The starting design is an 86-residue minibinder directed at a bacterial adenine phosphoribosyltransferase. Nothing here has been assayed: all structures and all effects on binding are a model's predictions.

Target sequence: MDIAAFIRHVPDYPKPGILFYDITPLLASPEAFGEVIERMADAAQPLRPTRIVAAEARGFLFAAPLARRLGVGLAPVRKPGKLPCEAFEASYDLEYGSNTLCLHKDALTPADRVLIVDDVLATGGTLDAMIRLVGQSGATVAGCCMLMELDALGGRKVLGDIPLSVLLHV

Starting binder sequence: GDDDGITMTPLAARRLPDGDDPDVVTWVVLALLEFEDGDEALLVITVTKPKDVDFDPAKVSMPWIDEGYKDENGDVVSLEAIAINV

Backbone model:
Amino acid sequence: MDIAAFIRHVPDYPKPGILFYDITPLLASPEAFGEVIERMADAAQPLRPTRIVAAEARGFLFAAPLARRLGVGLAPVRKPGKLPCEAFEASYDLEYGSNTLCLHKDALTPADRVLIVDDVLATGGTLDAMIRLVGQSGATVAGCCMLMELDALGGRKVLGDIPLSVLLHV
Amino acid sequence: GDDDGITMTPLAARRLPDGDDPDVVTWVVLALLEFEDGDEALLVITVTKPKDVDFDPAKVSMPWIDEGYKDENGDVVSLEAIAINV
């Protein structure tokens, strides 16, 4: 199945000159969405993850069904102020600013082997922050699954030797 | 910038390795689009320009996208923009 065919290209949206990549046909197709989850599960199964970690908001759309498919739990990473209990924090710098992400201190144990899941790998800042949050919990990162990578931005460099599965490249 | 309820904020930029033409430079700029309703998209802007034309990736804005950018001297800068729903 060509899952890229389920990404709608909307020209001149939201403004003239922009080509908008709309993932909603992918999400709406039981066959295409199921294929994405099965490909992620096939890549993840050999890594024997015990927990999925994913960032809000669209990362949850893939992480939740994948967690169910693998039979493991999901620990959400969220922006500051969104988690109700004590949380670890990790900040990452962008060339034009910075962001902070949070994970509950009790979400992981040192025995956990974590699969990180997100929709888009761009600069790798979000991914790097999630790696550091997992490290603060004493757990290890077993691998990473992404729907899409923006190749020119070089984000995969943050992973070093951590396995990465990417389904689509832009 | 501010354009009818859509905010564009530059996040990062990368100068790509030089291609076959040593007098042309290519940049990739990542920006965040924010819509009035709180939805977001990533904007990937590829800028191709002459080497001796000044370019500040922090100043890329919505008005420049649809026709290709010309600098203050009228020199042509080519833009290609892709938005990704995130």

The binder sits on the target through two stretches of backbone pairing. Its fourth strand (A81 to N85) hydrogen-bonds to target L19 and Y21, and its first strand pairs with target E95 and Y96. Several nonpolar binder side chains gather around the target loop from P14 to I18, while others meet target V120, A122, A152 and L153. Salt bridges reach target K15, K79 and E95. This is the first working design, and each variant is built on and compared with the working design of its turn.

## Variant 1: I84->L

I84->L, in the fourth strand, is predicted to be tolerated, ranking about level with the start. Leucine lies against target Y21, M148 and L150 just as isoleucine does, which suggests that this hydrophobic patch accepts either branching pattern. The working design keeps I84.

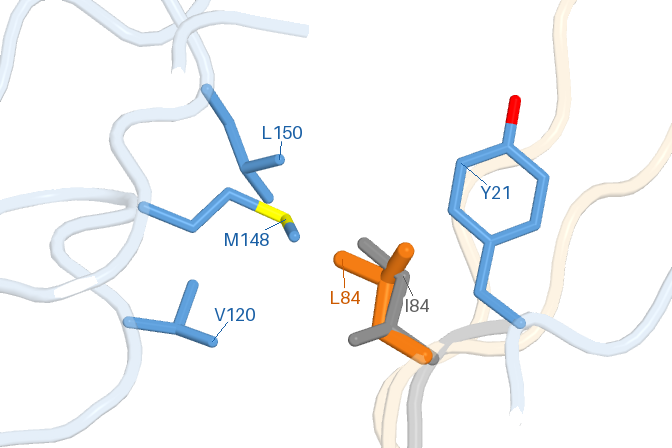
I84->L is shown with the old side chain in gray, the new one in orange, and target Y21, V120, M148 and L150 in blue. These views use one predicted model apiece and draw its polar contacts as dashes; the text goes by what most predictions agree on, which may be fewer bonds.

## Variant 2: L42->Y

L42->Y, in the third strand, ranks better and enters the working design. Leucine touches only target V120, whereas the longer, flat tyrosine covers both V120 and A122, a plausible source of the gain. Elsewhere, binder N85 settles against target R58 and binder V86 gains a backbone hydrogen bond to it, while packing on target K15 and L150 diminishes.

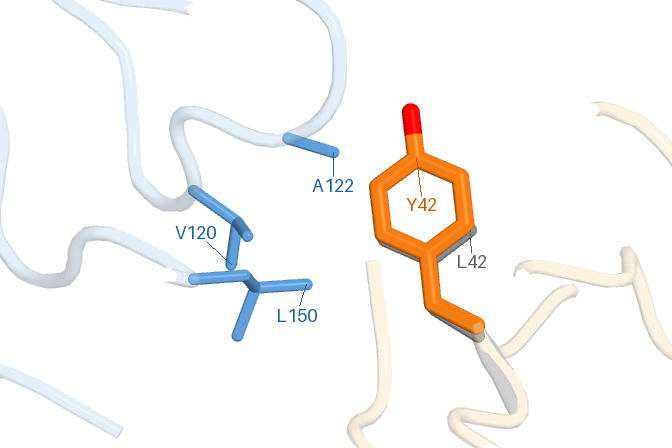
L42->Y is shown beside target V120, A122 and L150.

## Variant 3: L11->A + F35->Y + I65->A

L11->A + F35->Y + I65->A is predicted to be severely damaging and is discarded. In the first strand, A11 retains the backbone pairing but is too short to reach target L94. In the second, Y35 only grazes target P14, on which phenylalanine rests. In the helix, A65 gives up target G17 and I18. The combined loss of nonpolar contact probably explains the drop, although the share of each replacement is unknown.

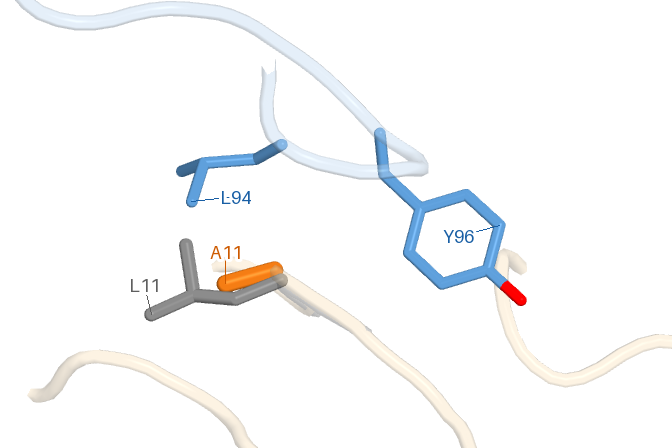
L11->A is shown with target L94 and Y96.

## Variant 4: V86->I

V86->I, at the C-terminus, leaves predicted affinity essentially unchanged. The backbone hydrogen bond to target R58 persists, while the contact with target V120 disappears, apparently at little cost. V86 stays.

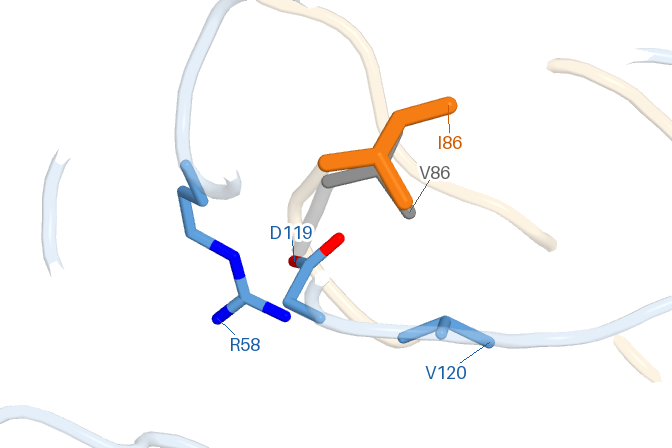
V86->I appears near target R58, D119 and V120.

## Variant 5: E40->W + I65->V + I84->Q

E40->W + I65->V + I84->Q ranks far worse and is not retained. W40, in the third strand, trades a salt bridge with target K79 for contact with target R58. The shorter V65 holds target I18 but loses G17, and the polar Q84 no longer nestles against target Y21 and M148. Binder Y42 also loses target A122. Removing a charge pair and weakening a hydrophobic patch could both contribute, but this variant cannot separate them.

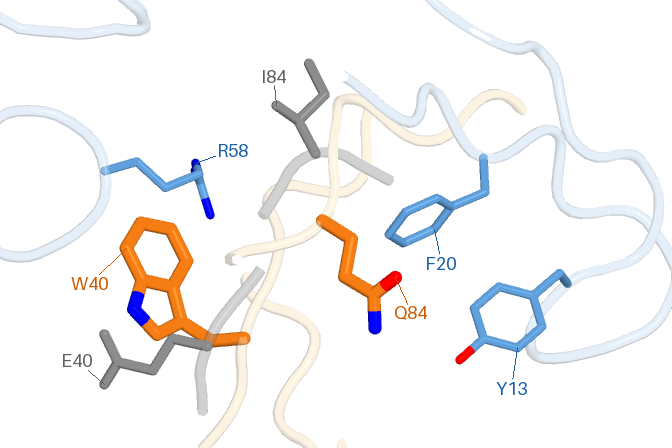
I84->Q and E40->W are shown with target Y13, F20 and R58, with the old binder laid onto the new pose.

## Variant 6: A83->M

A83->M, in the middle of the paired fourth strand, is computed to be highly unfavorable. Methionine keeps the backbone bonds to target L19 and Y21 and the contact with F20, and it extends to target P14. However, binder L33 loses P14, and binder D4 and Y42 lose their packing on target K15 and V120, respectively. The larger side chain appears to crowd a space that its neighbors already fill, and A83 remains.

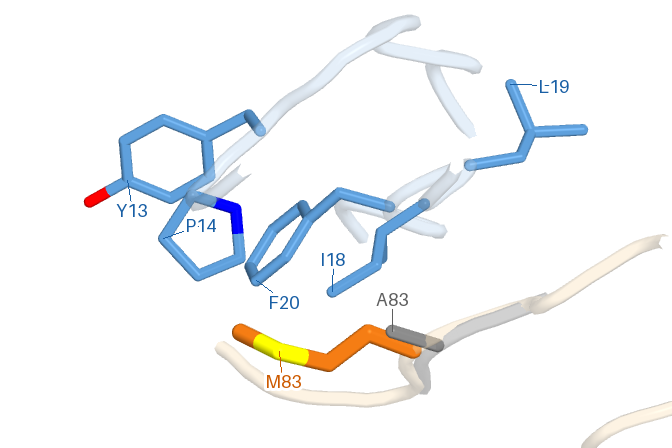
A83->M is shown among target Y13, P14, I18, L19 and F20.

## Variant 7: A81->Y

A81->Y, earlier in the same strand, ranks about the same as the working design and is not adopted. Tyrosine preserves the pairing with target L19 and covers target G17 as well as I18. Other gains include a salt bridge from binder D66 to target K15. Against these, binder D4 loses its packing on K15 and binder V86 its backbone bond to target R58, so the changes may cancel.

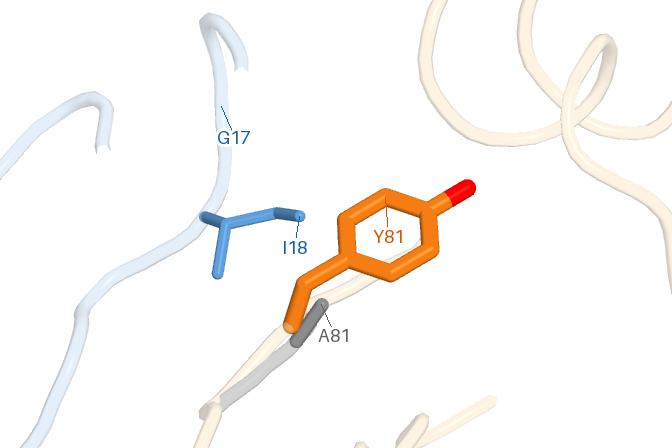
A81->Y is shown next to target G17 and I18.

## Variant 8: Y42->Q

With Y42->Q, predicted affinity is lower. The flexible, polar glutamine only brushes target V120 and A122, both of which the tyrosine covers, and the C-terminal contacts with target R58 rearrange. Together with variant 2, this suggests that the site rewards a broad, largely nonpolar surface. Y42 is kept.

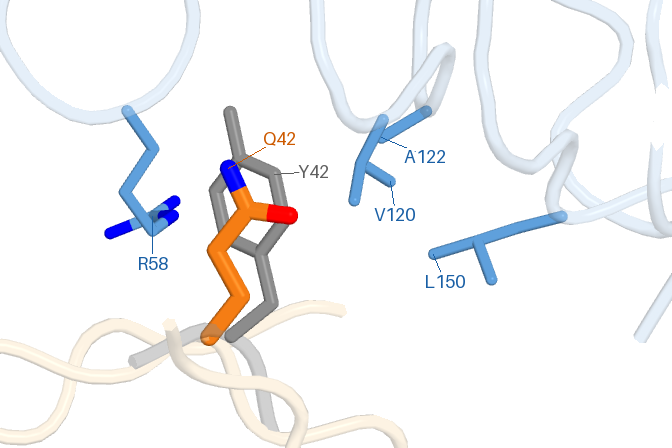
Y42->Q appears with target R58, V120, A122 and L150.

## Variant 9: A81->M

A81->M is predicted to be advantageous and joins Y42 in the working design. Like tyrosine at this position, methionine adds target G17 to the I18 contact, and the salt bridge from binder D66 to target K15 appears. This time no contacts are lost elsewhere. A flexible side chain may cover the target loop without the adjustments that a rigid ring requires.

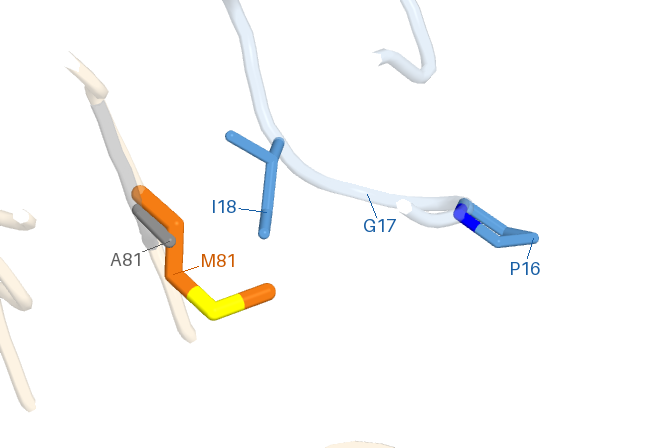
A81->M is shown beside target P16, G17 and I18.

## Variant 10: V86->W

V86->W is inferior by the score and is set aside. The indole reaches target I23, R58 and L61, but the terminal residue leaves target V120, and both it and binder N85 lose their backbone hydrogen bonds to R58. Accommodating the large ring seems to pull the end of the chain out of place.

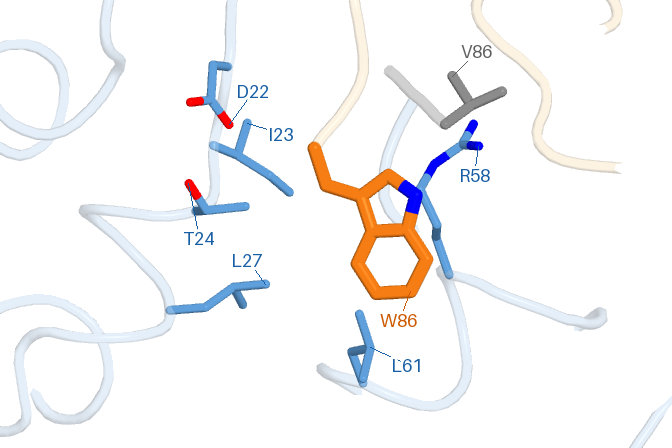
V86->W is shown with target residues including I23, R58 and L61, with the old binder superimposed on the new pose.

## Variant 11: V86->F

V86->F ranks worse, so valine stays. Phenylalanine meets target I23, R58 and D119, but the same two hydrogen bonds to R58 disappear, and binder Y42 loses target A122. Since isoleucine is tolerated here and both aromatics are unfavorable, the terminus probably suits a moderate side chain that leaves the backbone undisturbed.

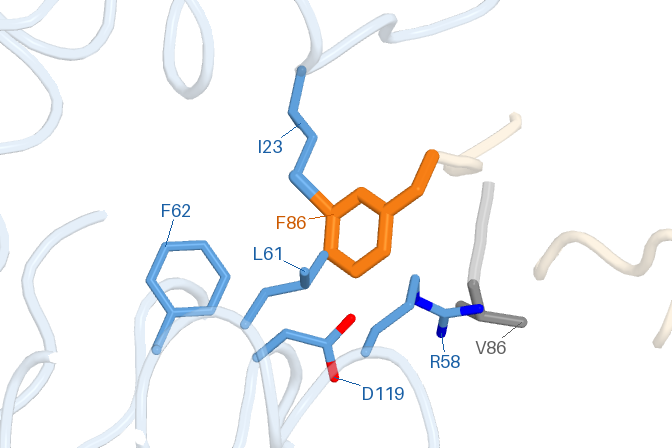
V86->F is shown with target I23, R58, L61, F62 and D119, with the old binder overlaid on the new pose.

## Variant 12: D3->S

D3->S, in the N-terminal loop, is computed to be neutral. In the working design the aspartate makes only glancing contact with target K15, and serine does likewise. The charge at this peripheral position therefore seems to contribute little. D3 is retained.

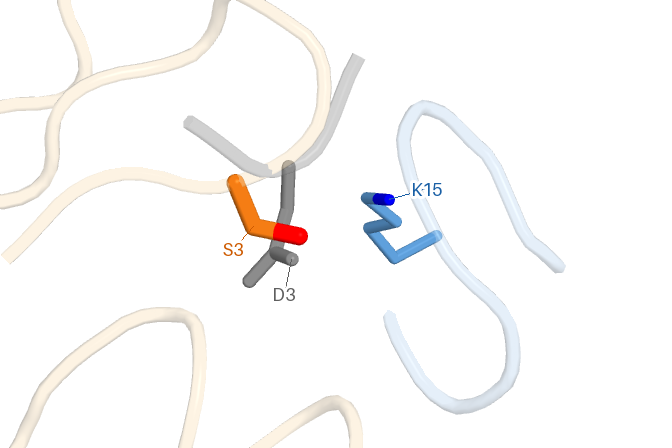
D3->S is shown near target K15.

## Variant 13: R14->L

R14->L, in the first strand, is predicted to be damaging and is not kept. Arginine lies against target L153 and hydrogen-bonds to its backbone. Leucine is shorter, has no side-chain donor and merely skims target A152. Although binder V28 picks up contact with L153, the reach and polar tip of arginine appear hard to replace. Binder V86 also loses its backbone bond to target R58.

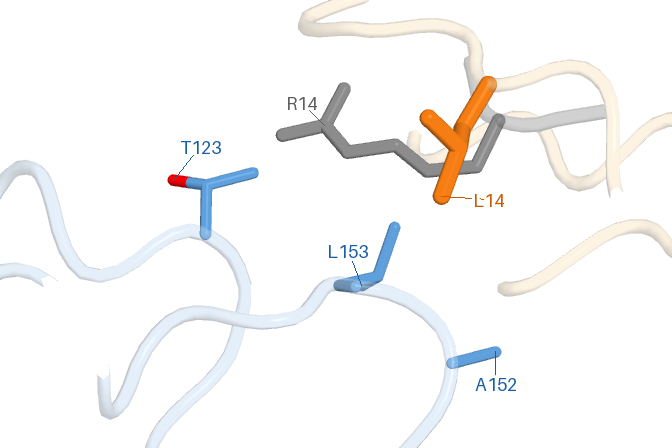
R14->L appears with target T123, A152 and L153.

## Variant 14: L33->R

L33->R, in the second strand, ranks far worse and is discarded. Leucine rests on target P14, but with arginine the binder cannot be placed reliably, so there are no new contacts to interpret. A likely inference is that a long, charged side chain fits poorly against the nonpolar proline ring.

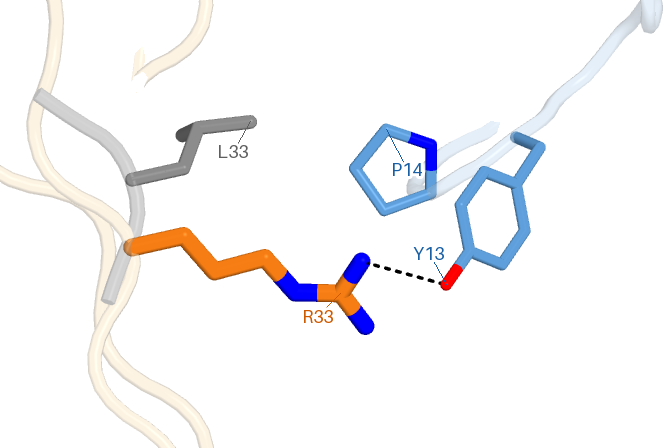
L33->R is shown with target Y13 and P14.

## Variant 15: M81->Y + A83->N + N85->D

M81->Y + A83->N + N85->D is computed to be strongly unfavorable, and the working design stands. All three positions lie along the fourth strand, where M81 covers target G17 and I18, A83 meets target F20, and N85 touches target F20 and R58. The modelled arrangement of the variant is too uncertain for its contacts to explain the result. Enlarging position 83 is a reasonable suspect given variant 6, but the other replacements may also contribute.

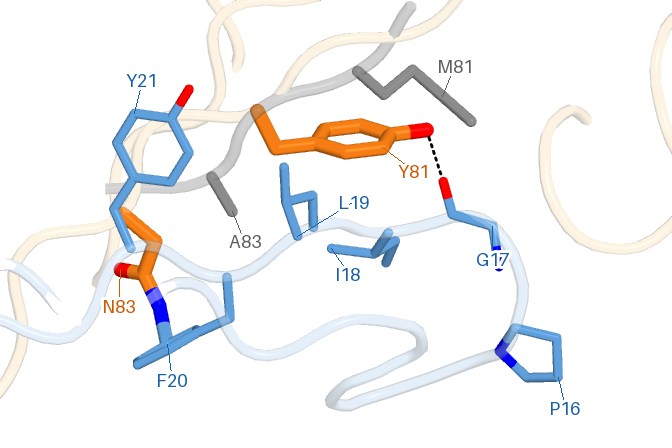
M81->Y and A83->N are shown along target residues P16 to Y21.

## Variant 16: I6->V + M62->W + Y69->L

I6->V + M62->W + Y69->L is superior by the score, and all three replacements are carried forward. In the first strand, V6 maintains the contact with target P14. In the helix, M62 touches only target K15 at this stage, whereas W62 spans K15 and I18. Loop position 69 has no stable target contact before or after, and the salt bridge from binder D66 to K15 is lost. Wider coverage of the target loop by the indole is a plausible explanation, though no variant isolates it.

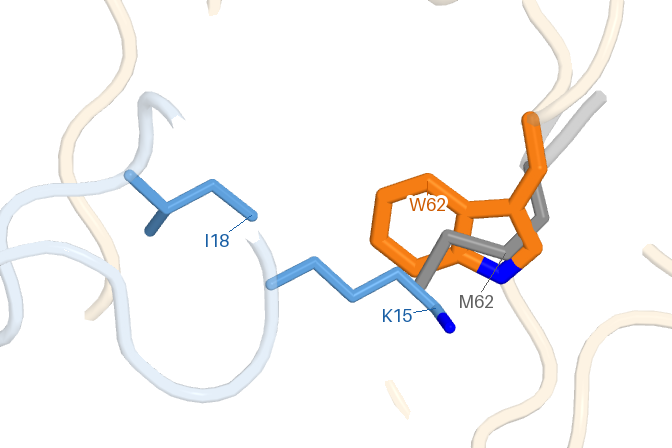
M62->W is shown beside target K15 and I18.

## Variant 17: A58->K + I82->Q + A83->I

For A58->K + I82->Q + A83->I, predicted affinity is far lower, and the variant is dropped. Binder K58, in a loop, still meets target Y96, and binder Q82 still meets target Y21. I83 keeps the strand pairing and adds target P14 and I18 to its F20 contact, but binder V6, L33 and F35 all lose P14. The resemblance to variant 6 suggests crowding at position 83, without clearing the other two replacements.

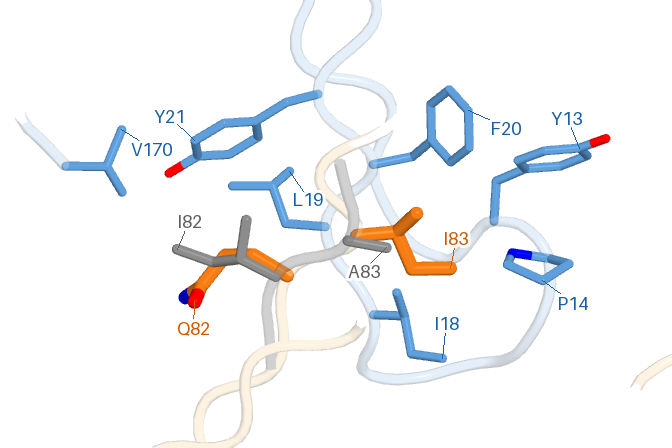
A83->I and I82->Q are shown with target residues including P14, I18, F20 and Y21.

## The final design

The best design overall is variant 16, which carries I6->V + L42->Y + M62->W + Y69->L + A81->M. It ranks far better than the starting design, and its interface is predicted with confidence.

Final binder sequence: GDDDGVTMTPLAARRLPDGDDPDVVTWVVLALLEFEDGDEAYLVITVTKPKDVDFDPAKVSWPWIDEGLKDENGDVVSLEMIAINV

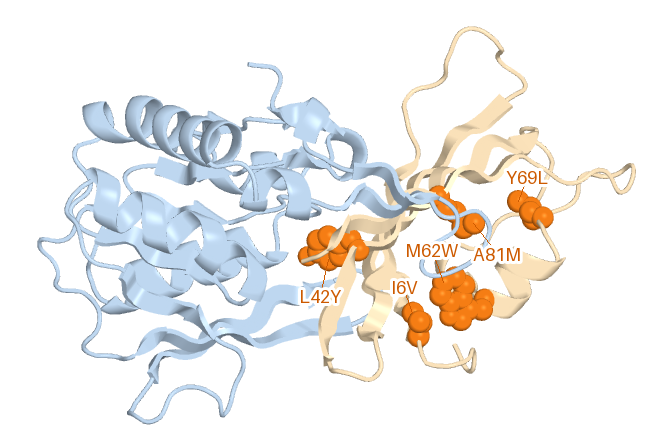
The whole final complex is shown with the target in pale blue, the binder in pale orange, and the side chains that differ from the start as orange spheres.

## What the target wants from a binder

The predictions favor a binder that pairs its backbone with target L19 and Y21 on one side and target E95 and Y96 on the other, and that encloses the target P14 to I18 loop in nonpolar side chains. At binder position 83 they favor alanine, which appears to leave room for L33 and F35 to rest on target P14. They also favor a flexible methionine at 81 over target G17 and I18, a tyrosine at 42 across target V120 and A122, and an arginine at 14 that reaches the backbone of target L153. Isoleucine or leucine serves at 84, and valine or isoleucine at 86. Support for binder L11, F35, E40, W62 and I65 is less direct, because those positions change only in combinations.

The predictions argue against larger residues at 83, arginine at 33, glutamine at 42, leucine at 14 and aromatic rings at 86. Added bulk is favored where it extends coverage of the target while leaving the neighboring packing and backbone hydrogen bonds largely in place.